# Sequence changes in a nanobody directed at a bacterial DUF4174 domain-containing protein

The target sequence was: MLFKTILVLMVNLISMENINHINDLKWNYRVLVVKNNEEIDLSNKINLFKKEFDERDFIIIYTDGQSSFLNNRTMSNYFTKSVLKKIKNFESSNYLFLIGKDGDLKNSYSSEIQIERIFSDVDKMPMRKFEVLKRIKKKS

The starting nanobody, numbered sequentially along its chain, was: QVQLVESGGALVQPGGSLRLSCAASGFSGKPVSRRWYRQAPGKEREWVAGMNIFLDEPSYEDSVKGRFTISRDDARNTVYLQMNSLKPEDTAVYYCNVLRGNDYWGQGTQVTVSS

The predicted pose of the binder on its target:
Amino acid sequence: MLFKTILVLMVNLISMENINHINDLKWNYRVLVVKNNEEIDLSNKINLFKKEFDERDFIIIYTDGQSSFLNNRTMSNYFTKSVLKKIKNFESSNYLFLIGKDGDLKNSYSSEIQIERIFSDVDKMPMRKFEVLKRIKKKS
Amino acid sequence: QVQLVESGGALVQPGGSLRLSCAASGFSGKPVSRRWYRQAPGKEREWVAGMNIFLDEPSYEDSVKGRFTISRDDARNTVYLQMNSLKPEDTAVYYCNVLRGNDYWGQGTQVTVSS
């Protein structure tokens, strides 16, 4: 009993130390993977929409192809490999990659995209429509 | 049984300040997103401020930015909303929201801003 209780507490703790694979984010977060490098830095463009991303349960992961970053914190090599594997099959011209709460890649976009298109794509999803209805529910 | 309990709502004059609290209990794991919503009479509930447990940078609805501050105390599993420079249009029931696979809501706390 004591070992099971300790194990349950450890498994239920969600923190940056407990994220080793992009699939650890499934069913809690949508993920936007953003390619950033010396030539193209999309962080300012993304940061203008922090409110809209947060309301849609997003985590933003930046990568330069060697490392990955969440909240300016460098993630493990294993985590970075899991991110790169998820987006590996896309054209080199795409810089933003939308991963749903189910862990599936839903869409990808060029660096020139209007960020609002990402929200439009998410808002069409059945899971998002259900979330909105529950969140705007009037007090009866 | 999970519970969220908001407190700190009151009647206050314009320009005043309030601090709302949201205590969480009954969770077997940490909440992954902590947010404040508000609902004025006859209106839909609207998002006010959010803090993801993976982010140290909170986000705010434009009309409250610079006046409201969301913060957390992980040891007490509590989220706060410090509301400064309150205006009559801030009058609403304020709800705490926690995302943990599903949305969890508190009962709400009434904030009334009038002279």
């Amino acid at each position: 009993m004591l070992f099971k209780t300790i194990l349950v507490l450890m498994v239920n703790l969600i923190s940056m130390e407990n994220i080793n694979h992009i699939n650890d984010l499934k069913w809690n977060y949508r993920v936007l993977v953003v390619k950033n490098n010396e030539e193209i830095d999309l962080s300012n463009k993304i940061n203008l929409f922090k409110k809209e991303f947060d309301e849609r349960d997003f985590i933003i992961i930046y990568t330069d192809g060697q490392s990955s970053f969440l909240n300016n914190r460098t993630m493990s090599n294993y985590f970075t490999k899991s991110v790169l594997k998820k987006i590996k099959n896309f054209e080199s011209s795409n810089y933003l990659f939308l991963i749903g709460k189910d862990g599936d890649l839903k869409n990808s976009y060029s660096s020139e995209i209007q960020i609002e298109r990402i929200f439009s794509d998410v808002d069409k999803m059945p899971m998002r429509k259900f979330e909105v209805l529950k969140r705007i529910k009037k007090k009866s | 049984q999970v519970q969220l309990v908001e407190s700190g709502g009151a009647l206050v004059q314009p320009g005043g300040s309030l601090r709302l609290s949201c205590a969480a209990s009954g969770f077997s794991g940490k909440p992954v997103s902590r947010r404040w919503y508000r609902q004025a009479p006859g209106k839909e509930r609207e998002w006010v401020a959010g803090m993801n447990i993976f982010l140290d940078e909170p986000s705010y609805e434009d009309s409250v930015k610079g006046r409201f501050t969301i913060s957390r105390d992980d040891a007490r599993n509590t989220v706060y909303l410090q509301m400064n420079s309150l205006k009559p249009e801030d009058t609403a029931v304020y709800y705490c929201n926690v995302l943990r696979g599903n949305d969890y809501w508190g009962q709400g706390t009434q904030v009334t801003v009038s002279s």

All structures and effects of sequence changes were inferred from computational predictions rather than measured.

## R35S, E57H, L99M and R100V

With R35S, E57H, L99M and R100V, the binder was predicted to bind less tightly than the starting design, which remained the reference. R35 in CDR1 and E57 in CDR2 had formed salt bridges with target D57 and K50, respectively. In CDR3, L99 had rested against target D57, while R100 only grazed target N28. The candidate could not be placed reliably, although removing both charge pairs was a plausible cost.

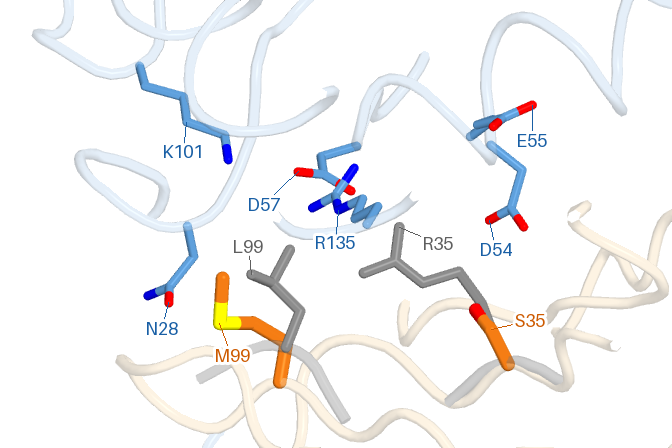
L99M and R35S are overlaid on the earlier pose near target D57 and R135, with old side chains gray, new ones orange and target residues blue. In every panel, a dashed line is a polar contact in that particular model; the description keeps to bonds found in a majority of the models.

## K30V and S59D

The K30V and S59D variant showed reduced predicted binding and was set aside. K30 in CDR1 had brushed target L13, I14 and S15, and S59 in CDR2 had packed against target K50 and K51. An aspartate might have been expected to suit those lysines, but no dependable pose emerged, and the contacts left the decline unexplained.

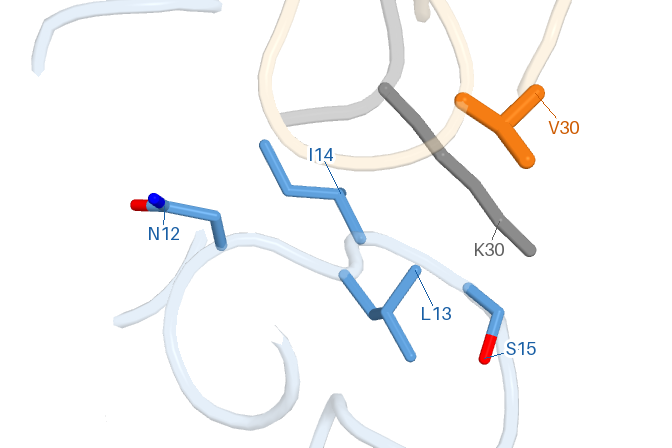
K30V is overlaid on the earlier pose beside target L13, I14 and S15.

## S28T and F54L

Following S28T and F54L, the binder was expected to bind more tightly, and it became the reference. Neither residue at CDR1 position 28 made a steady contact. In CDR2, leucine retained the phenylalanine's packing on target I59 and L70 but exchanged I19 for Y29, suggesting that an aliphatic side chain could serve this hydrophobic patch. Binder S59 also gained packing and a hydrogen bond with target D54.

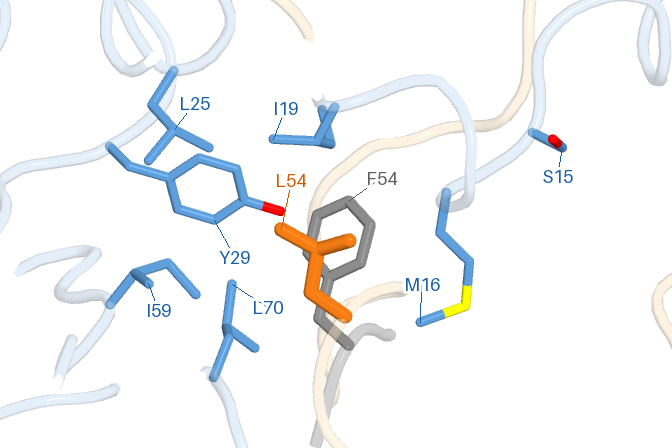
F54L is shown among target I19, Y29, I59 and L70.

## V32S and R34V

Predicted binding, given V32S and R34V in CDR1, rose, and both changes were carried forward. Like the valine, S32 packed against target N28 and Y29 and bonded to Y29 through its backbone, while position 34 remained without steady contact. Framework Y37 gained a hydrogen bond to target E55, but the changed residues' own contacts did not account for the improvement.

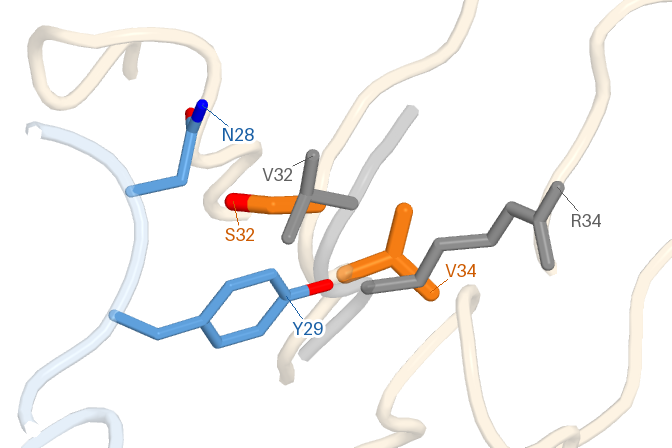
V32S and R34V are shown with target N28 and Y29.

## S33N, I53V, L99K and D103E

With S33N, I53V, L99K and D103E, the binder appeared in the model to bind more tightly, making it the new reference. K99 kept the leucine's packing on target D57 and added hydrogen bonds to the backbone of target W27 and N28. These bonds, unavailable to a leucine side chain, may have outweighed repulsion from nearby target K101. E103 in CDR3 preserved the salt bridge to target R135, whereas N33 made only glancing contacts and V53 no steady ones. Binder R35 and N52 also gained hydrogen bonds to the target backbone.

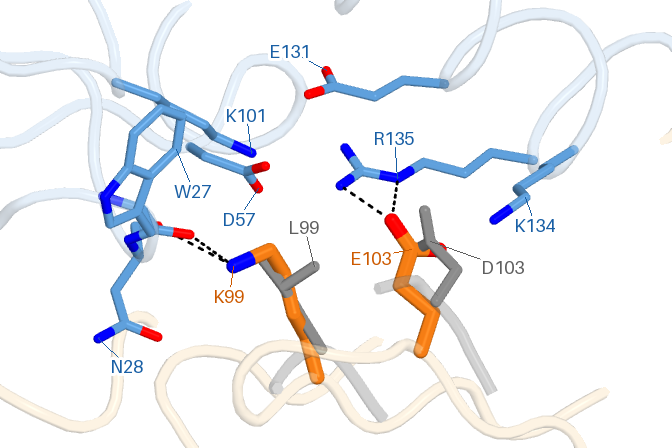
L99K and D103E are shown with target W27, N28, D57 and R135.

## T28F and K99Y

The T28F and K99Y variant showed sharply reduced predicted binding and was discarded. T28 had scarcely reached target N12, whereas K99 had bonded to the backbone of target W27 and N28. The new pose was uncertain, but a rigid, neutral ring probably could not reproduce the lysine's interactions.

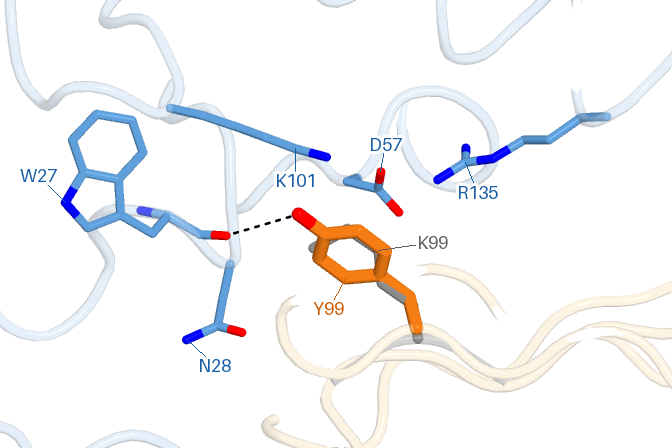
K99Y is shown near target W27, N28 and D57.

## G50A, K99R, G101L and E103Y

Following G50A, K99R, G101L and E103Y, the binder was expected to bind far less tightly, so the reference stood. The glycines, in CDR2 and CDR3, had lightly touched target D54 and N28, respectively. Arginine conserved the charge at 99 but altered its shape, and tyrosine at 103 could not form the salt bridge to target R135. Without a credible pose, the loss could not be apportioned.

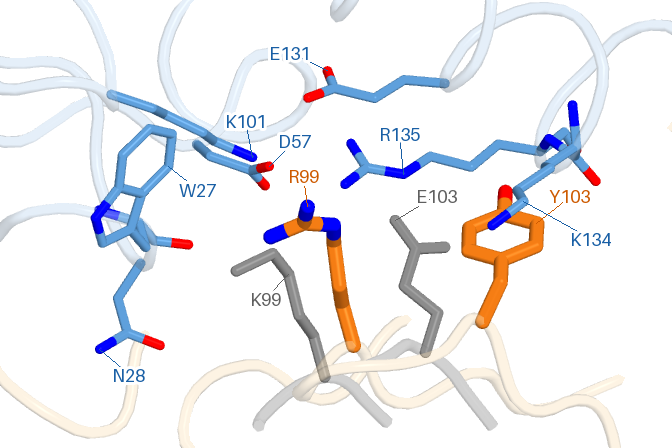
K99R and E103Y are overlaid on the earlier pose near target N28, D57 and R135.

## R100G and G101R

Predicted binding, given R100G and G101R, rose, and this candidate became the reference. Moving the arginine one place along CDR3 left only faint contacts, G100 with target N28 and R101 with target W27 and N28. Binder N52 traded its bond to the backbone of target F58 for packing on Y29, and K99 lost its bond to target W27. These exchanges offered no clear explanation, though the relocated glycine may have eased the loop's conformation.

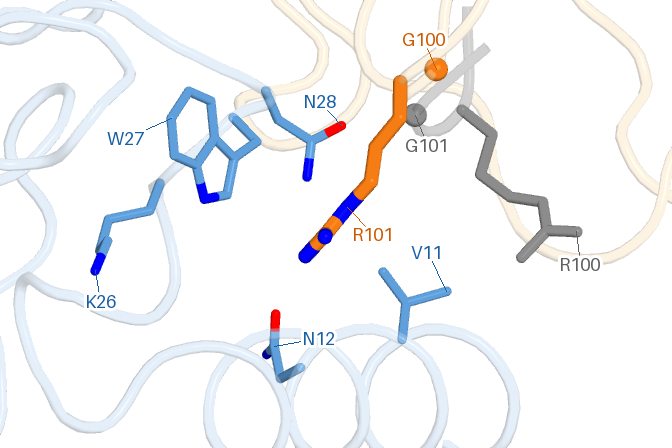
R100G and G101R are shown beside target N12, W27 and N28.

## M51F, S59D, G100R and E103P

With M51F, S59D, G100R and E103P, the binder was modelled as binding much less tightly and was dropped. M51 and G100 had made marginal contacts with target D54 and N28, and S59 had packed on target K50. No trustworthy pose was obtained. Proline at 103 removed the charge that paired with target R135 and may also have strained CDR3.

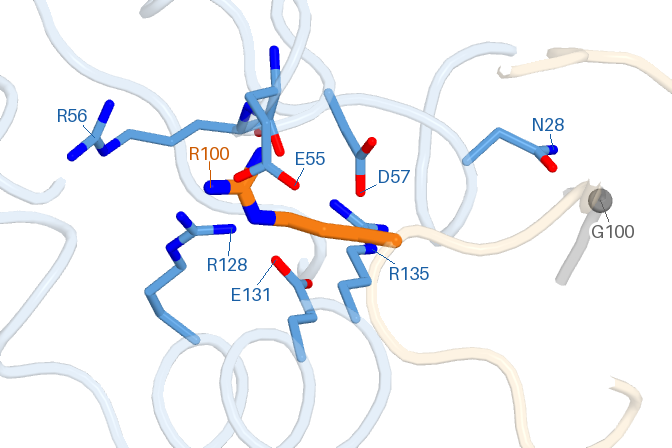
G100R is overlaid on the earlier pose with target N28, D57 and R135.

## G50R and K99E

The G50R and K99E variant showed greatly reduced predicted binding and was not retained. R50 formed a salt bridge with target D57 and bonded to the backbone of target D54. E99 paired with target K134 and R135, replacing the lysine's contacts with N28 and D57. The pose shifted, however, and framework W47 lost its packing on target K51 and E55. The new charge pairs seemingly failed to compensate for this rearrangement.

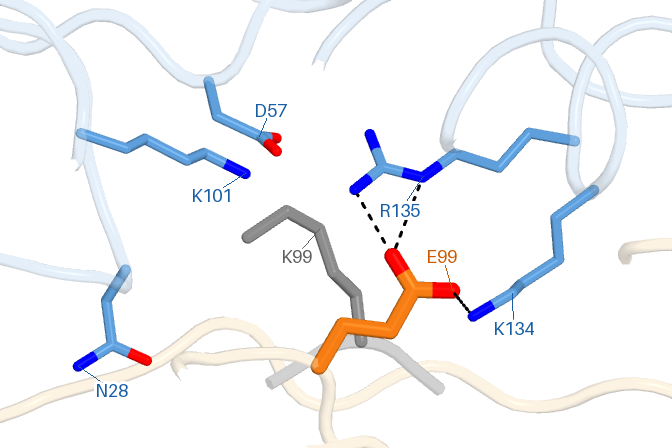
K99E is shown with target N28, D57, K134 and R135.

## N33L, M51Y, L54M and S59W

Following N33L, M51Y, L54M and S59W, the binder was expected to bind far less tightly, leaving the reference unchanged. L33 packed on target Y29 and D57, and M54 extended the leucine's contacts with target I19 and Y29 to L25, I59 and L70. W59 still lay against target K50, Y51 made no steady contact, and binder N52 lost target Y29. This largely expanded packing did not explain the decline, although leucine may have been a poor neighbor for the charged D57.

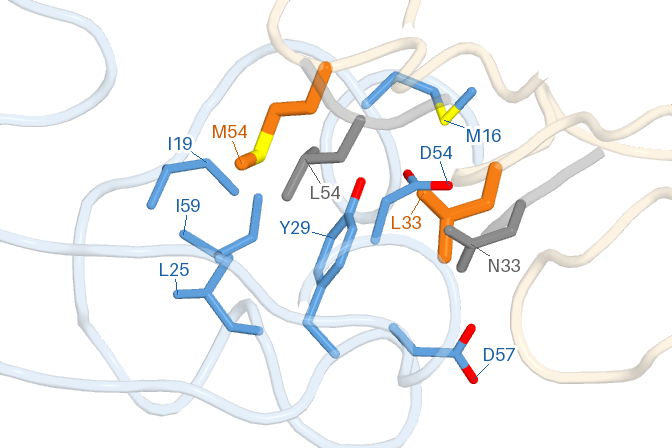
L54M and N33L are shown with target I19, Y29, D57 and I59.

## L55Y, K99R and R101Y

Predicted binding, given L55Y, K99R and R101Y, dropped steeply, and the candidate was set aside. In a shifted pose, R99 left target N28 for salt bridges with E55 and D57, close to the like-charged R135. Y55 in CDR2 lost target L70 but bonded to the backbone of I60, and Y101 packed on target W27. Binder S32 lost its hold on target N28 and Y29. Arginine at 99 may therefore have favored a different arrangement from lysine, though its effect was not isolated.

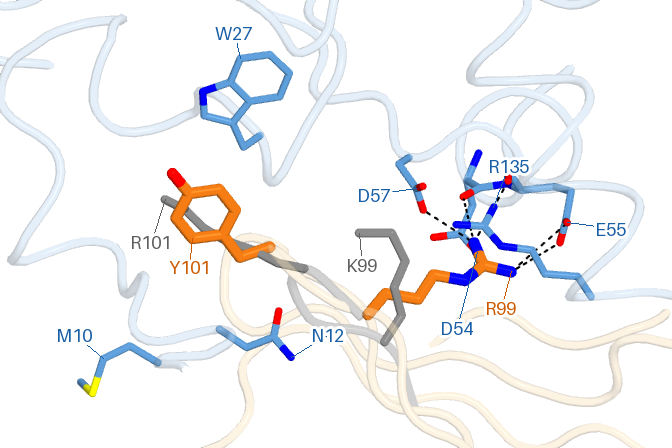
K99R and R101Y are shown with target W27, E55, D57 and R135.

## S32T, L54I, G100Y and R101E

With S32T, L54I, G100Y and R101E, the binder was predicted to bind less tightly and was not adopted. T32 and Y100 reproduced their predecessors' contacts, while E101 had no steady partner. I54 kept target Y29 but moved from I19 toward I14, S15 and M16. Binder L55 lost target I59 and framework R45 lost target K138, so isoleucine's branching near the backbone may have unsettled CDR2.

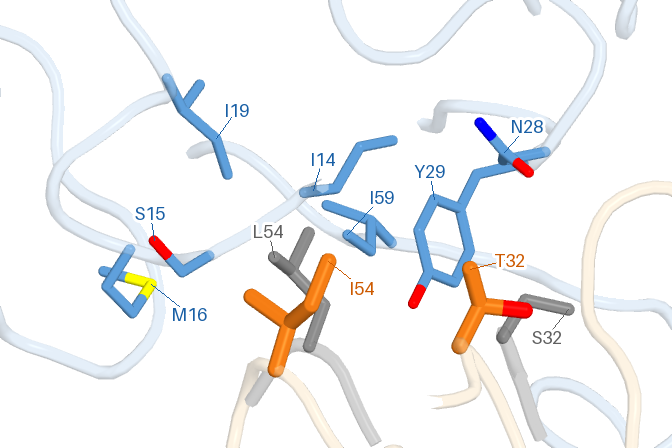
L54I and S32T are shown with target I14, M16, I19 and Y29.

## G50E and L54I

The G50E and L54I variant showed much weaker predicted binding, and the reference was kept. Its placement was unresolved. Isoleucine again replaced the leucine that packed on target I19 and Y29, and glutamate put a negative charge beside target D54. Since alanine and arginine at binder position 50 had also accompanied large losses, limited room was a more consistent inference than repulsion alone.

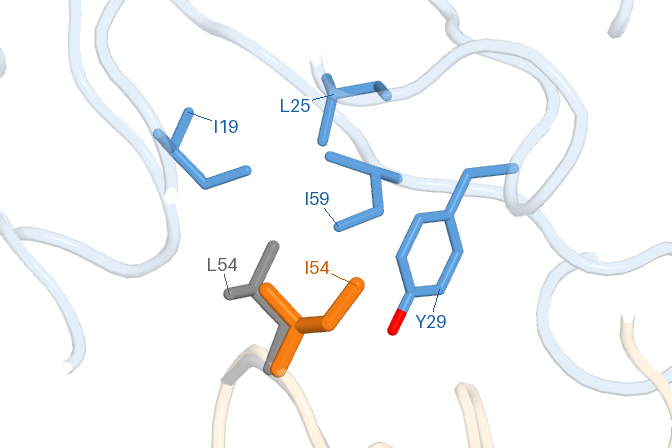
L54I is overlaid on the earlier pose among target I19, Y29 and I59.

## K30S, E57L and P58T

Following K30S, E57L and P58T, the binder was expected to bind more tightly and became the reference. L57 replaced the salt bridge to target K50 with packing on K50 and D54, perhaps because leucine suited the lysine's aliphatic stem without repelling the aspartate. Neither S30 nor T58 made steady contact. The pose shifted, releasing binder S32 from target N28 and Y29, while binder V2 and F27 packed on target V11 and G26 bonded to it backbone to backbone.

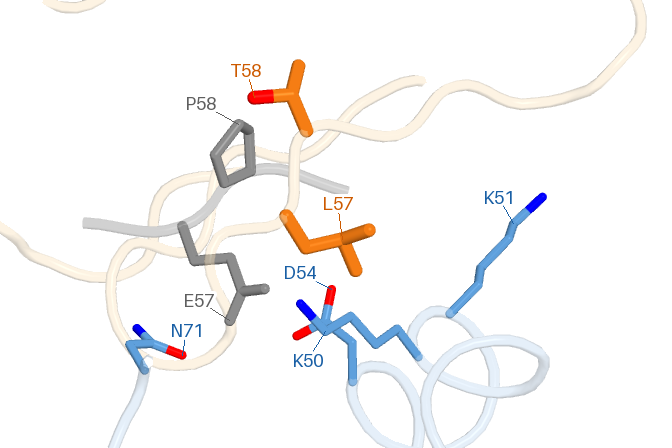
E57L and P58T are shown with target K50, K51 and D54.

## G26R and S30A

Predicted binding, given G26R and S30A in CDR1, fell sharply, and neither change was kept. A30 gained packing on target L13 and I14, but R26 lacked the glycine's backbone bond to target V11. As the pose shifted, S32 regained its earlier contacts, while binder V2, F27 and T28 lost target V11, L13 and M10, respectively. Glycine may have permitted the close approach this segment required.

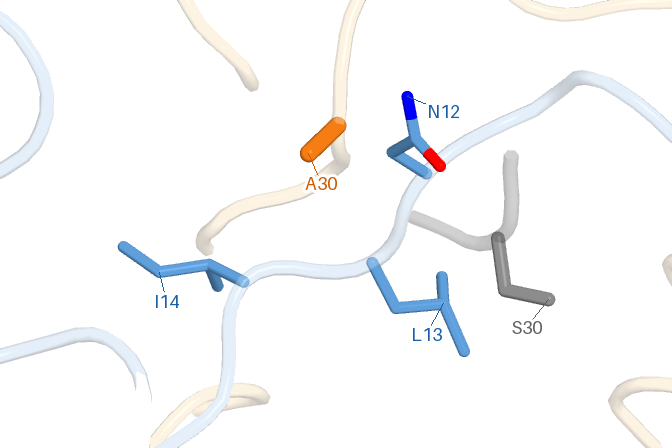
S30A is shown near target N12, L13 and I14, with the old binder overlaid on the new pose.

## The final design and the target's preferences

The best design was the candidate that introduced K30S, E57L and P58T. It also carried S28T, V32S, S33N, R34V, I53V, F54L, L99K, R100G, G101R and D103E, and had a confidently modelled interface with far stronger predicted binding than the start.

Its sequence was: QVQLVESGGALVQPGGSLRLSCAASGFTGSPSNVRWYRQAPGKEREWVAGMNVLLDLTSYEDSVKGRFTISRDDARNTVYLQMNSLKPEDTAVYYCNVKGRNEYWGQGTQVTVSS

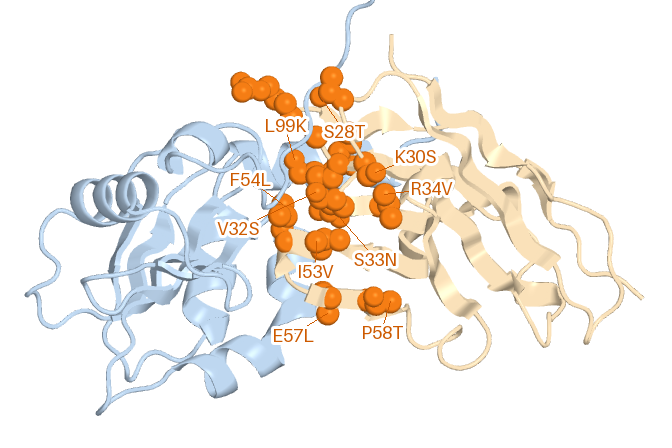
The final complex is shown with the target pale blue, the binder pale orange and the side chains that differ from the start as orange spheres.

Because changes always came in groups, preferences at single positions remained inferences. The predictions favored backbone pairing of binder Q1, G26 and T28 with target L9 and V11, supported by hydrophobic packing from V2, F27, P31 and Y104 on target V11 and L13. In CDR2, they favored leucine at 54 against target M16, Y29 and I59, and leucine at 57 against target K50 and D54.

At the charged surface, the preferred binder residues were R35 for target D57, a lysine at 99 reaching the backbone of target N28, and an acidic residue at 103 for target R135. Framework Y37 and W105 also packed on that arginine, R45 bonded to the target backbone at K134, R135 and K137, and W47 rested on target K51.

The predictions disfavored candidates that replaced G26, G50 or K99, removed the acid at 103, or placed isoleucine or methionine at 54 or aspartate or tryptophan at 59. Additional salt bridges or bulk did not by themselves signal tighter predicted binding.